# Designing a minibinder for a bacterial SWIB domain-containing protein

The target is a SWIB domain-containing protein from bacteria.

Target sequence: MAKENSAFMKPLKVSPELAAIVGAGPMPRSEVVKKLWMYIKGDEYENDAGKKGSDLRKGPTLQDSKNKRNINADEALKKVFDGKAVVNMFEMTKLVSKHLS

Starting binder: HLSEKEKEEIVSRFLKALRKDKPELAKNEDLLAVALLDYLYYPEIEGTKPTEESMFEVVKKIVQ

All structures and effects on binding described here are computed predictions, not laboratory measurements.

## Round 1: V11W

Binder V11, in the first helix, packs against target F8 and is replaced by tryptophan. The design ranks far lower, and the substitution is dropped. No reliable bound arrangement is predicted, which suggests that the space beside F8 cannot hold a large indole ring.

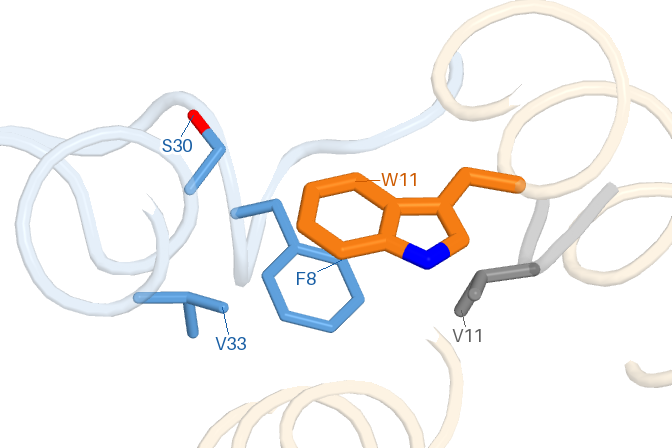
V11W near target F8, S30 and V33, with the old side chain in gray, the new one in orange and target residues in blue. The close-ups each come from a single predicted structure, whose polar contacts are dashed; the text counts only contacts that most of the models share.

## Round 2: A17K/V34I

Binder A17, in the first helix, has no lasting contact with the target, while V34, in the second, rests on target R29 and T93. Computed binding goes up, and both substitutions are carried forward.

K17 also stays clear of the target. I34 packs against target T93 and S97, and binder E4 loses its salt bridge to target K34. Isoleucine's extra carbon may fill the surface better, but the gain belongs to the pair.

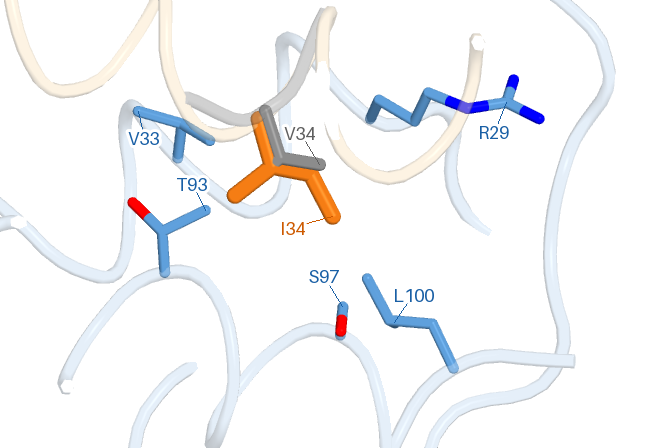
V34I among target R29, V33, T93, S97 and L100.

## Round 3: I34A

Alanine replaces binder I34, which lies against target T93 and S97. The rank is about the same, and I34 stays.

A34 touches target R29 instead. Elsewhere, the E4 salt bridge to target K34 returns and binder V58 meets target F90. These adjustments may offset the lost packing, but a large side chain at 34 does not appear essential.

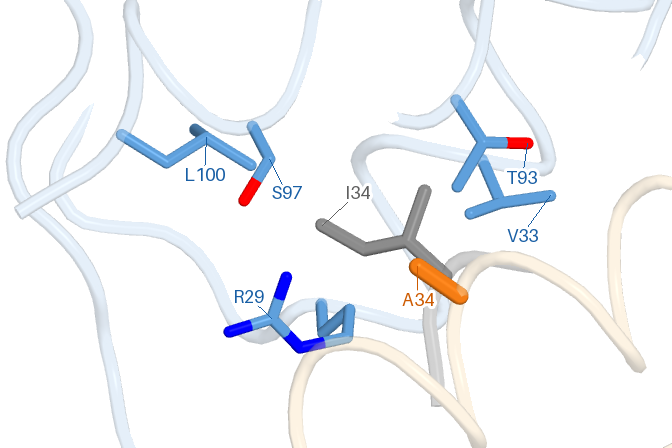
I34A with target R29, V33, T93, S97 and L100.

## Round 4: I34V/E44K

Binder I34 packs on target T93 and S97, and E44, also in the second helix, forms a salt bridge with target R69. With valine and lysine in their places, computed binding goes down sharply. Neither is kept.

The binder shifts, V34 touches only T93, and K44 finds no stable partner. Since position 34 has already accommodated valine and alanine, the charge reversal is the likelier cause: it brings a positive side chain to a positive part of the target.

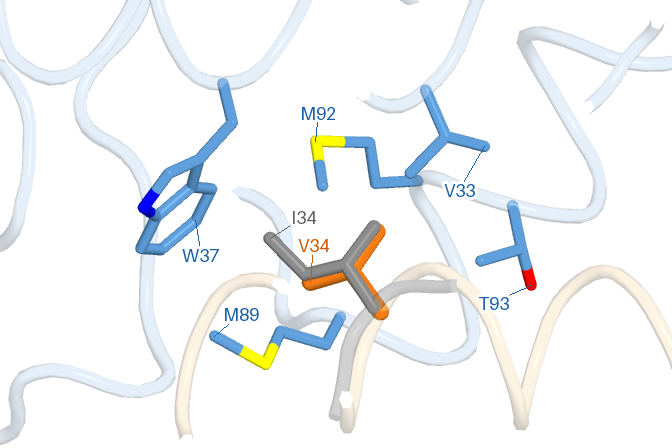
I34V near target V33, W37, M89, M92 and T93, with the old binder overlaid on the new pose.

## Round 5: E4D/L31F

Binder E4, in the first helix, touches target K34 and hydrogen-bonds to Y45 and, through a backbone contact, to the similarly charged D48. Binder L31, in the second helix, packs on target T93 and K94. The variant ranks lower and is set aside.

D4 keeps those contacts and adds a salt bridge to target K34, while F31 extends to target S97. Binder L15 loses target F8, but the contacts do not clearly explain the decline. Aspartate's poor helix propensity or the bulk of phenylalanine could contribute.

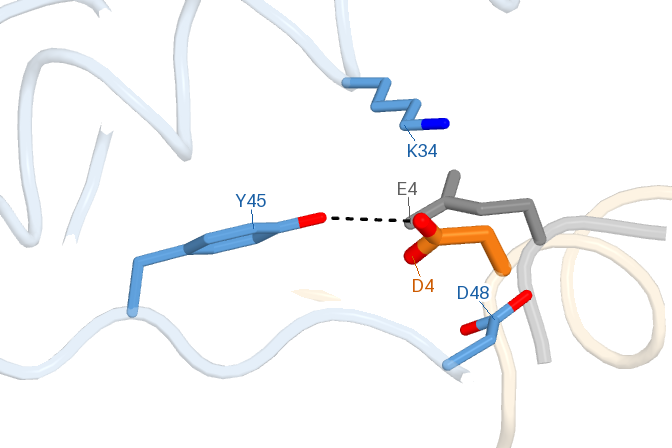
E4D beside target K34, Y45 and D48.

## Round 6: E4M/P43V

Binder E4 again starts beside target K34, Y45 and D48, and P43, in the second helix, touches target K68. This pair ranks higher and becomes the best design so far.

M4 packs against target S30 and K34, while V43 makes no consistent contact. Binder I45 now reaches target W37 and K41, and binder V58 reaches F90, although a few other contacts disappear. Methionine removes a negative charge near target D48, and replacing proline may let the helix settle differently. Either could account for the gain.

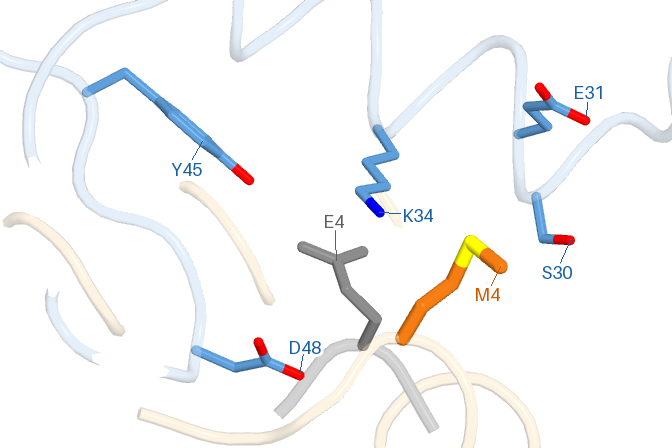
E4M with target S30, E31, K34, Y45 and D48.

## Round 7: Y39H

Binder Y39, in the second helix, only grazes target M89 and is changed to histidine. Computed binding goes up, so H39 is carried forward.

H39 is just as marginally in touch with M89. Binder M4 gains target E31, while binder Y42 loses target W37 and binder I62 loses a backbone hydrogen bond to target K94. The improvement belongs to this one substitution, but the contacts offer no clear reason for it.

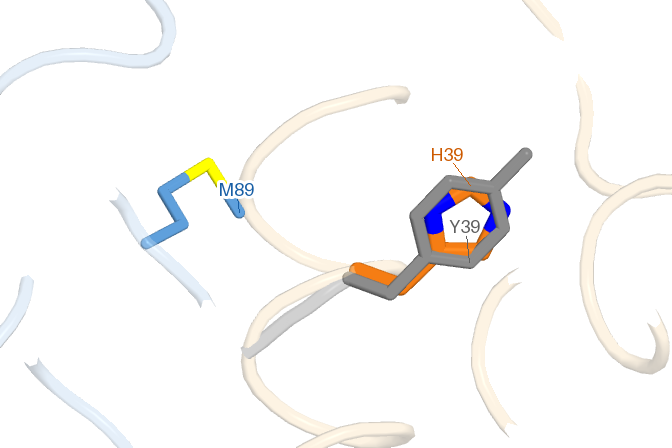
Y39H next to target M89.

## Round 8: R19H/Y42E

Binder R19, in the first helix, forms a salt bridge with target E4, and Y42, in the second, packs against target K68, R69 and M89. The design ranks far lower, and both substitutions are discarded.

The prediction yields no dependable pose. Histidine is shorter than arginine and mostly uncharged, so it probably cannot keep the salt bridge. Glutamate might seem suited to K68 and R69, but it lacks tyrosine's broad packing surface. Either loss could be responsible.

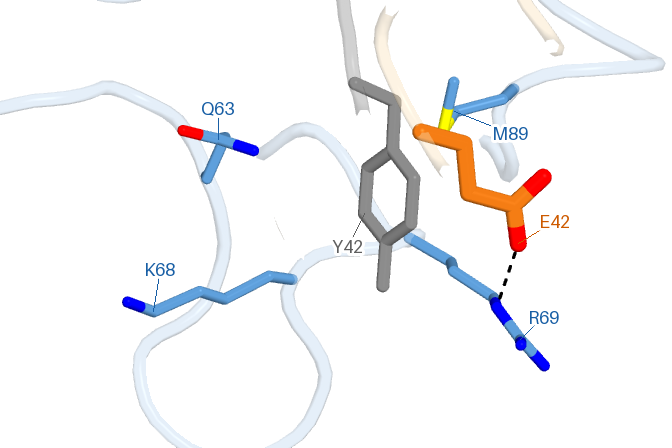
Y42E with target Q63, K68, R69 and M89.

## Round 9: N28D/F56L

Neither binder N28, in a loop, nor F56, in the third helix, holds a contact with the target. Computed binding is essentially unchanged, and the best design so far stands.

D28 and L56 also remain off the interface, which probably explains the tolerance. Binder E46 picks up a contact with target K68, to no evident benefit.

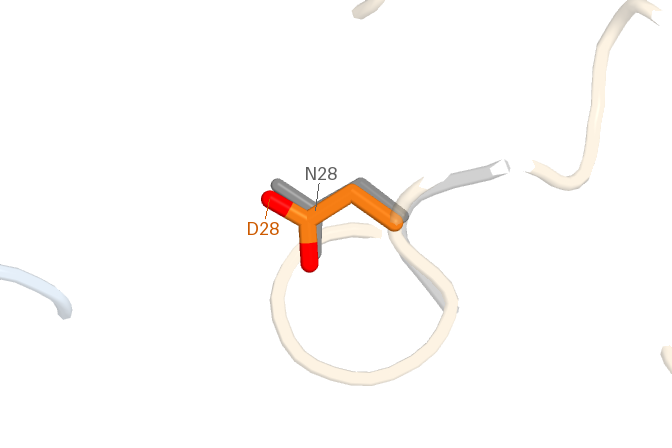
N28D, with no target residue near enough to be drawn.

## Round 10: V11I/A33V

Binder V11 and A33 both pack on target F8, from the first and second helices respectively. Enlarging each a little leaves the rank about level, and the pair is not adopted.

Both new residues still touch F8, and V33 of the binder also reaches target R29. Binder M4 and E8 lose packing against target E31 and S30, respectively. The F8 patch seems to accept modest aliphatic growth without rewarding it.

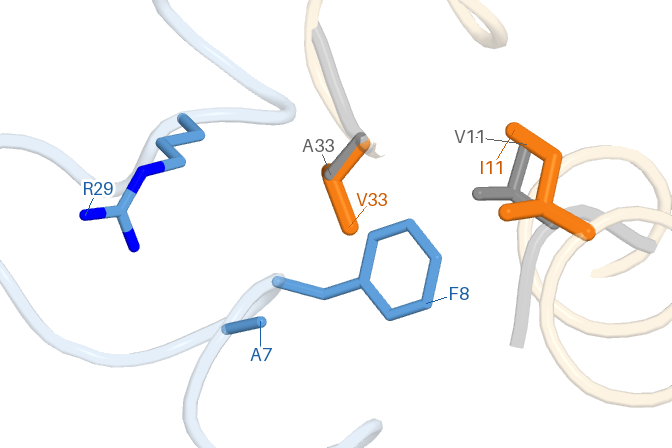
A33V and V11I around target A7, F8 and R29.

## Round 11: V11Y/E46D

Binder V11 sits against target F8, while E46, in the second helix, lightly brushes target Q63 and K68. Computed binding goes down steeply, and the original residues are retained.

Y11 still touches F8, and D46 only skims K68. Binder E8 loses its hydrogen bond to target S30, and binder H1 and M4 lose contacts too. As tryptophan at 11 also fared badly, a bulky ring displacing the first helix is a plausible cause, though E46D may contribute.

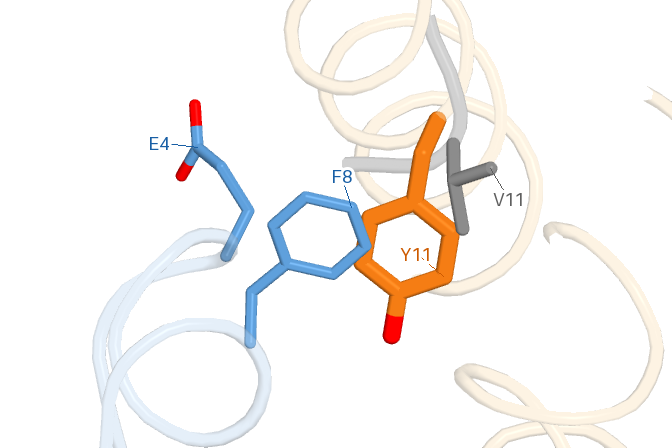
V11Y beside target E4 and F8.

## Round 12: F56L

Binder F56, which has no regular target partner, now becomes leucine on its own. The design ranks much as before, and F56 stays. L56 makes no lasting contact either, so an aromatic ring here seems unnecessary for the modelled interface.

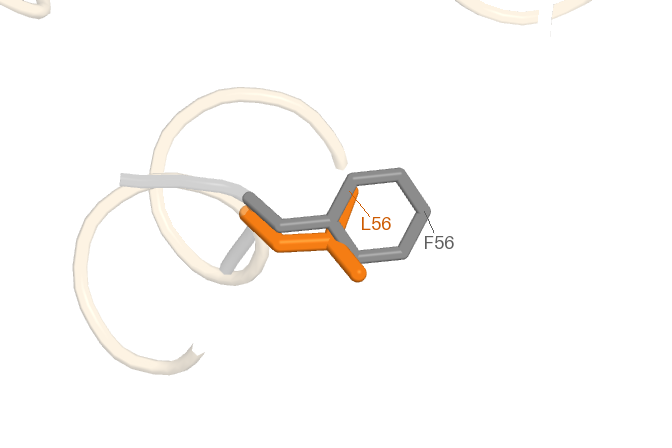
F56L, with no target residue within drawing range.

## Round 13: N28D

Binder N28, in its loop away from the target, is likewise changed alone. Computed binding holds steady, and the substitution is not kept.

D28 finds no partner, although binder I62 regains its backbone hydrogen bond to target K94. Together with round 12, this indicates that the level result of round 9 did not conceal opposing effects.

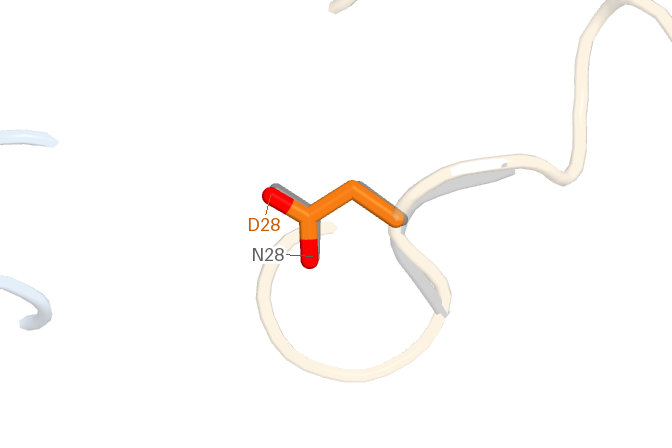
N28D, with no target residue close enough to show.

## Round 14: L2Y

Binder L2, in the loop at the start of the chain, makes only glancing contact with target D48. With tyrosine there, the rank hardly moves, and L2 remains.

Y2 has no persistent contact. Binder H1 loses target E46, while the binder's own E46 gains a salt bridge to target K68. This end of the chain probably contributes little.

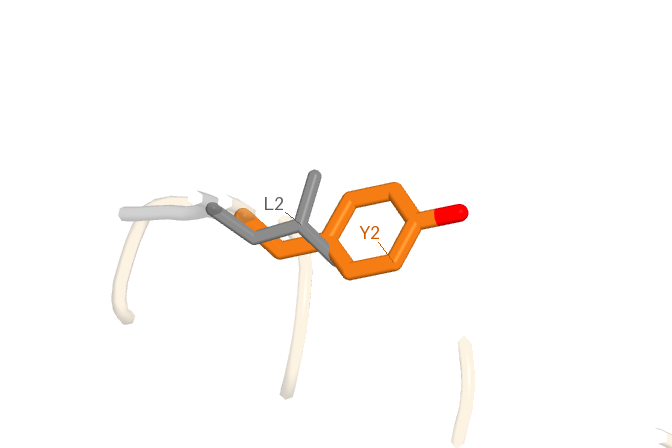
L2Y, with no target residue near enough to appear.

## Round 15: R19H/Y41R

Binder R19 pairs with target E4, and Y41, in the second helix, packs against target V33, K34 and W37. The variant ranks far lower and is dropped.

The binder adopts a different pose. H19 has no stable contact, and R41 lies against target K94, hydrogen-bonded to S97 and near the like charge of R29. Arginine is probably a poor replacement for a ring on the largely nonpolar V33 and W37 surface. However, R19H also appears in round 8, so it could underlie both declines.

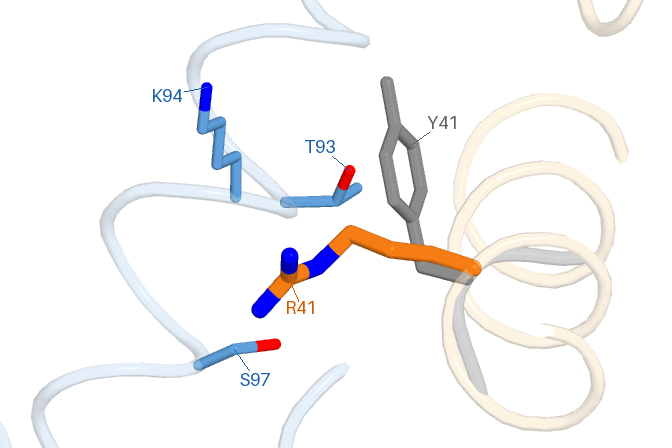
Y41R near target T93, K94 and S97, with the old binder overlaid on the new pose.

## Round 16: M4L/I45L

Binder M4 packs on target S30, E31 and K34, and I45, in the second helix, on target W37 and K41. Leucine at both positions leaves computed binding about where it was, so neither substitution is adopted.

L4 keeps S30 and K34 but loses E31, and L45 keeps the same partners as isoleucine. Nonpolar character seems to matter more here than exact shape.

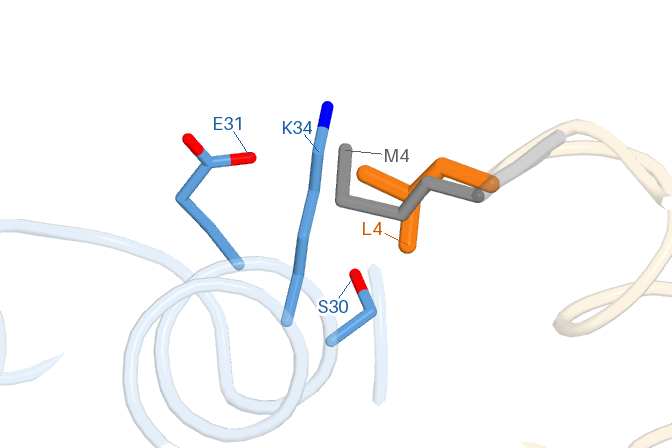
M4L against target S30, E31 and K34.

## Round 17: A35N

Binder A35, in the second helix, packs against target T93 and is replaced by asparagine. Computed binding goes down by a wide margin, and A35 is retained.

No convincing bound pose emerges. The helix probably lies too close to T93 to admit a larger side chain, particularly an amide that needs hydrogen-bond partners.

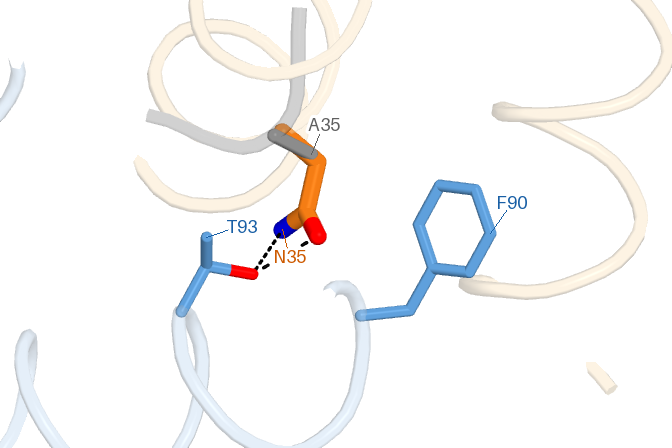
A35N beside target F90 and T93.

## The resulting design

The best design overall is that of round 7, carrying E4M/A17K/V34I/Y39H/P43V. It ranks far higher than the starting binder, and its interface is predicted with confidence.

Final binder: HLSMKEKEEIVSRFLKKLRKDKPELAKNEDLLAIALLDHLYYVEIEGTKPTEESMFEVVKKIVQ

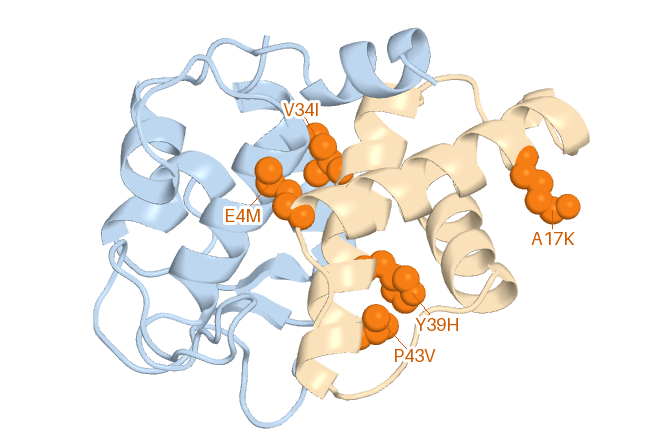
The whole final complex, with the target in pale blue, the binder in pale orange and the side chains that differ from the start as orange spheres.

## What the target wants from a binder

The predictions favor a second helix that lies closely along the target. Binder A35 should stay small against target T93, with aliphatic L31 and I34 nearby, although position 34 also accepts alanine. Binder Y41 and Y42 supply rings against target V33/K34/W37 and K68/R69/M89, respectively, and isoleucine or leucine at 45 covers target W37 and K41. Histidine is preferred over tyrosine at binder 39, for reasons that remain unclear.

Target F8 is best met by aliphatic side chains at binder 11, 33 and 37, and target F90 is covered by binder V58, K61 and I62. Methionine or leucine suits binder position 4. The modelled polar contacts pair binder R19 with target E4, D30 with target R29, E8 with target S30, and D38 with target W37 and T93. Binder positions 2, 28 and 56 tolerate the changes tried.

The predictions argue most directly against tryptophan at binder 11 and asparagine at 35. Tyrosine at 11, lysine at 44, histidine at 19 and charged replacements for Y41 or Y42 are also best avoided, as is the E4D/L31F pair, though these substitutions were only tried in combination.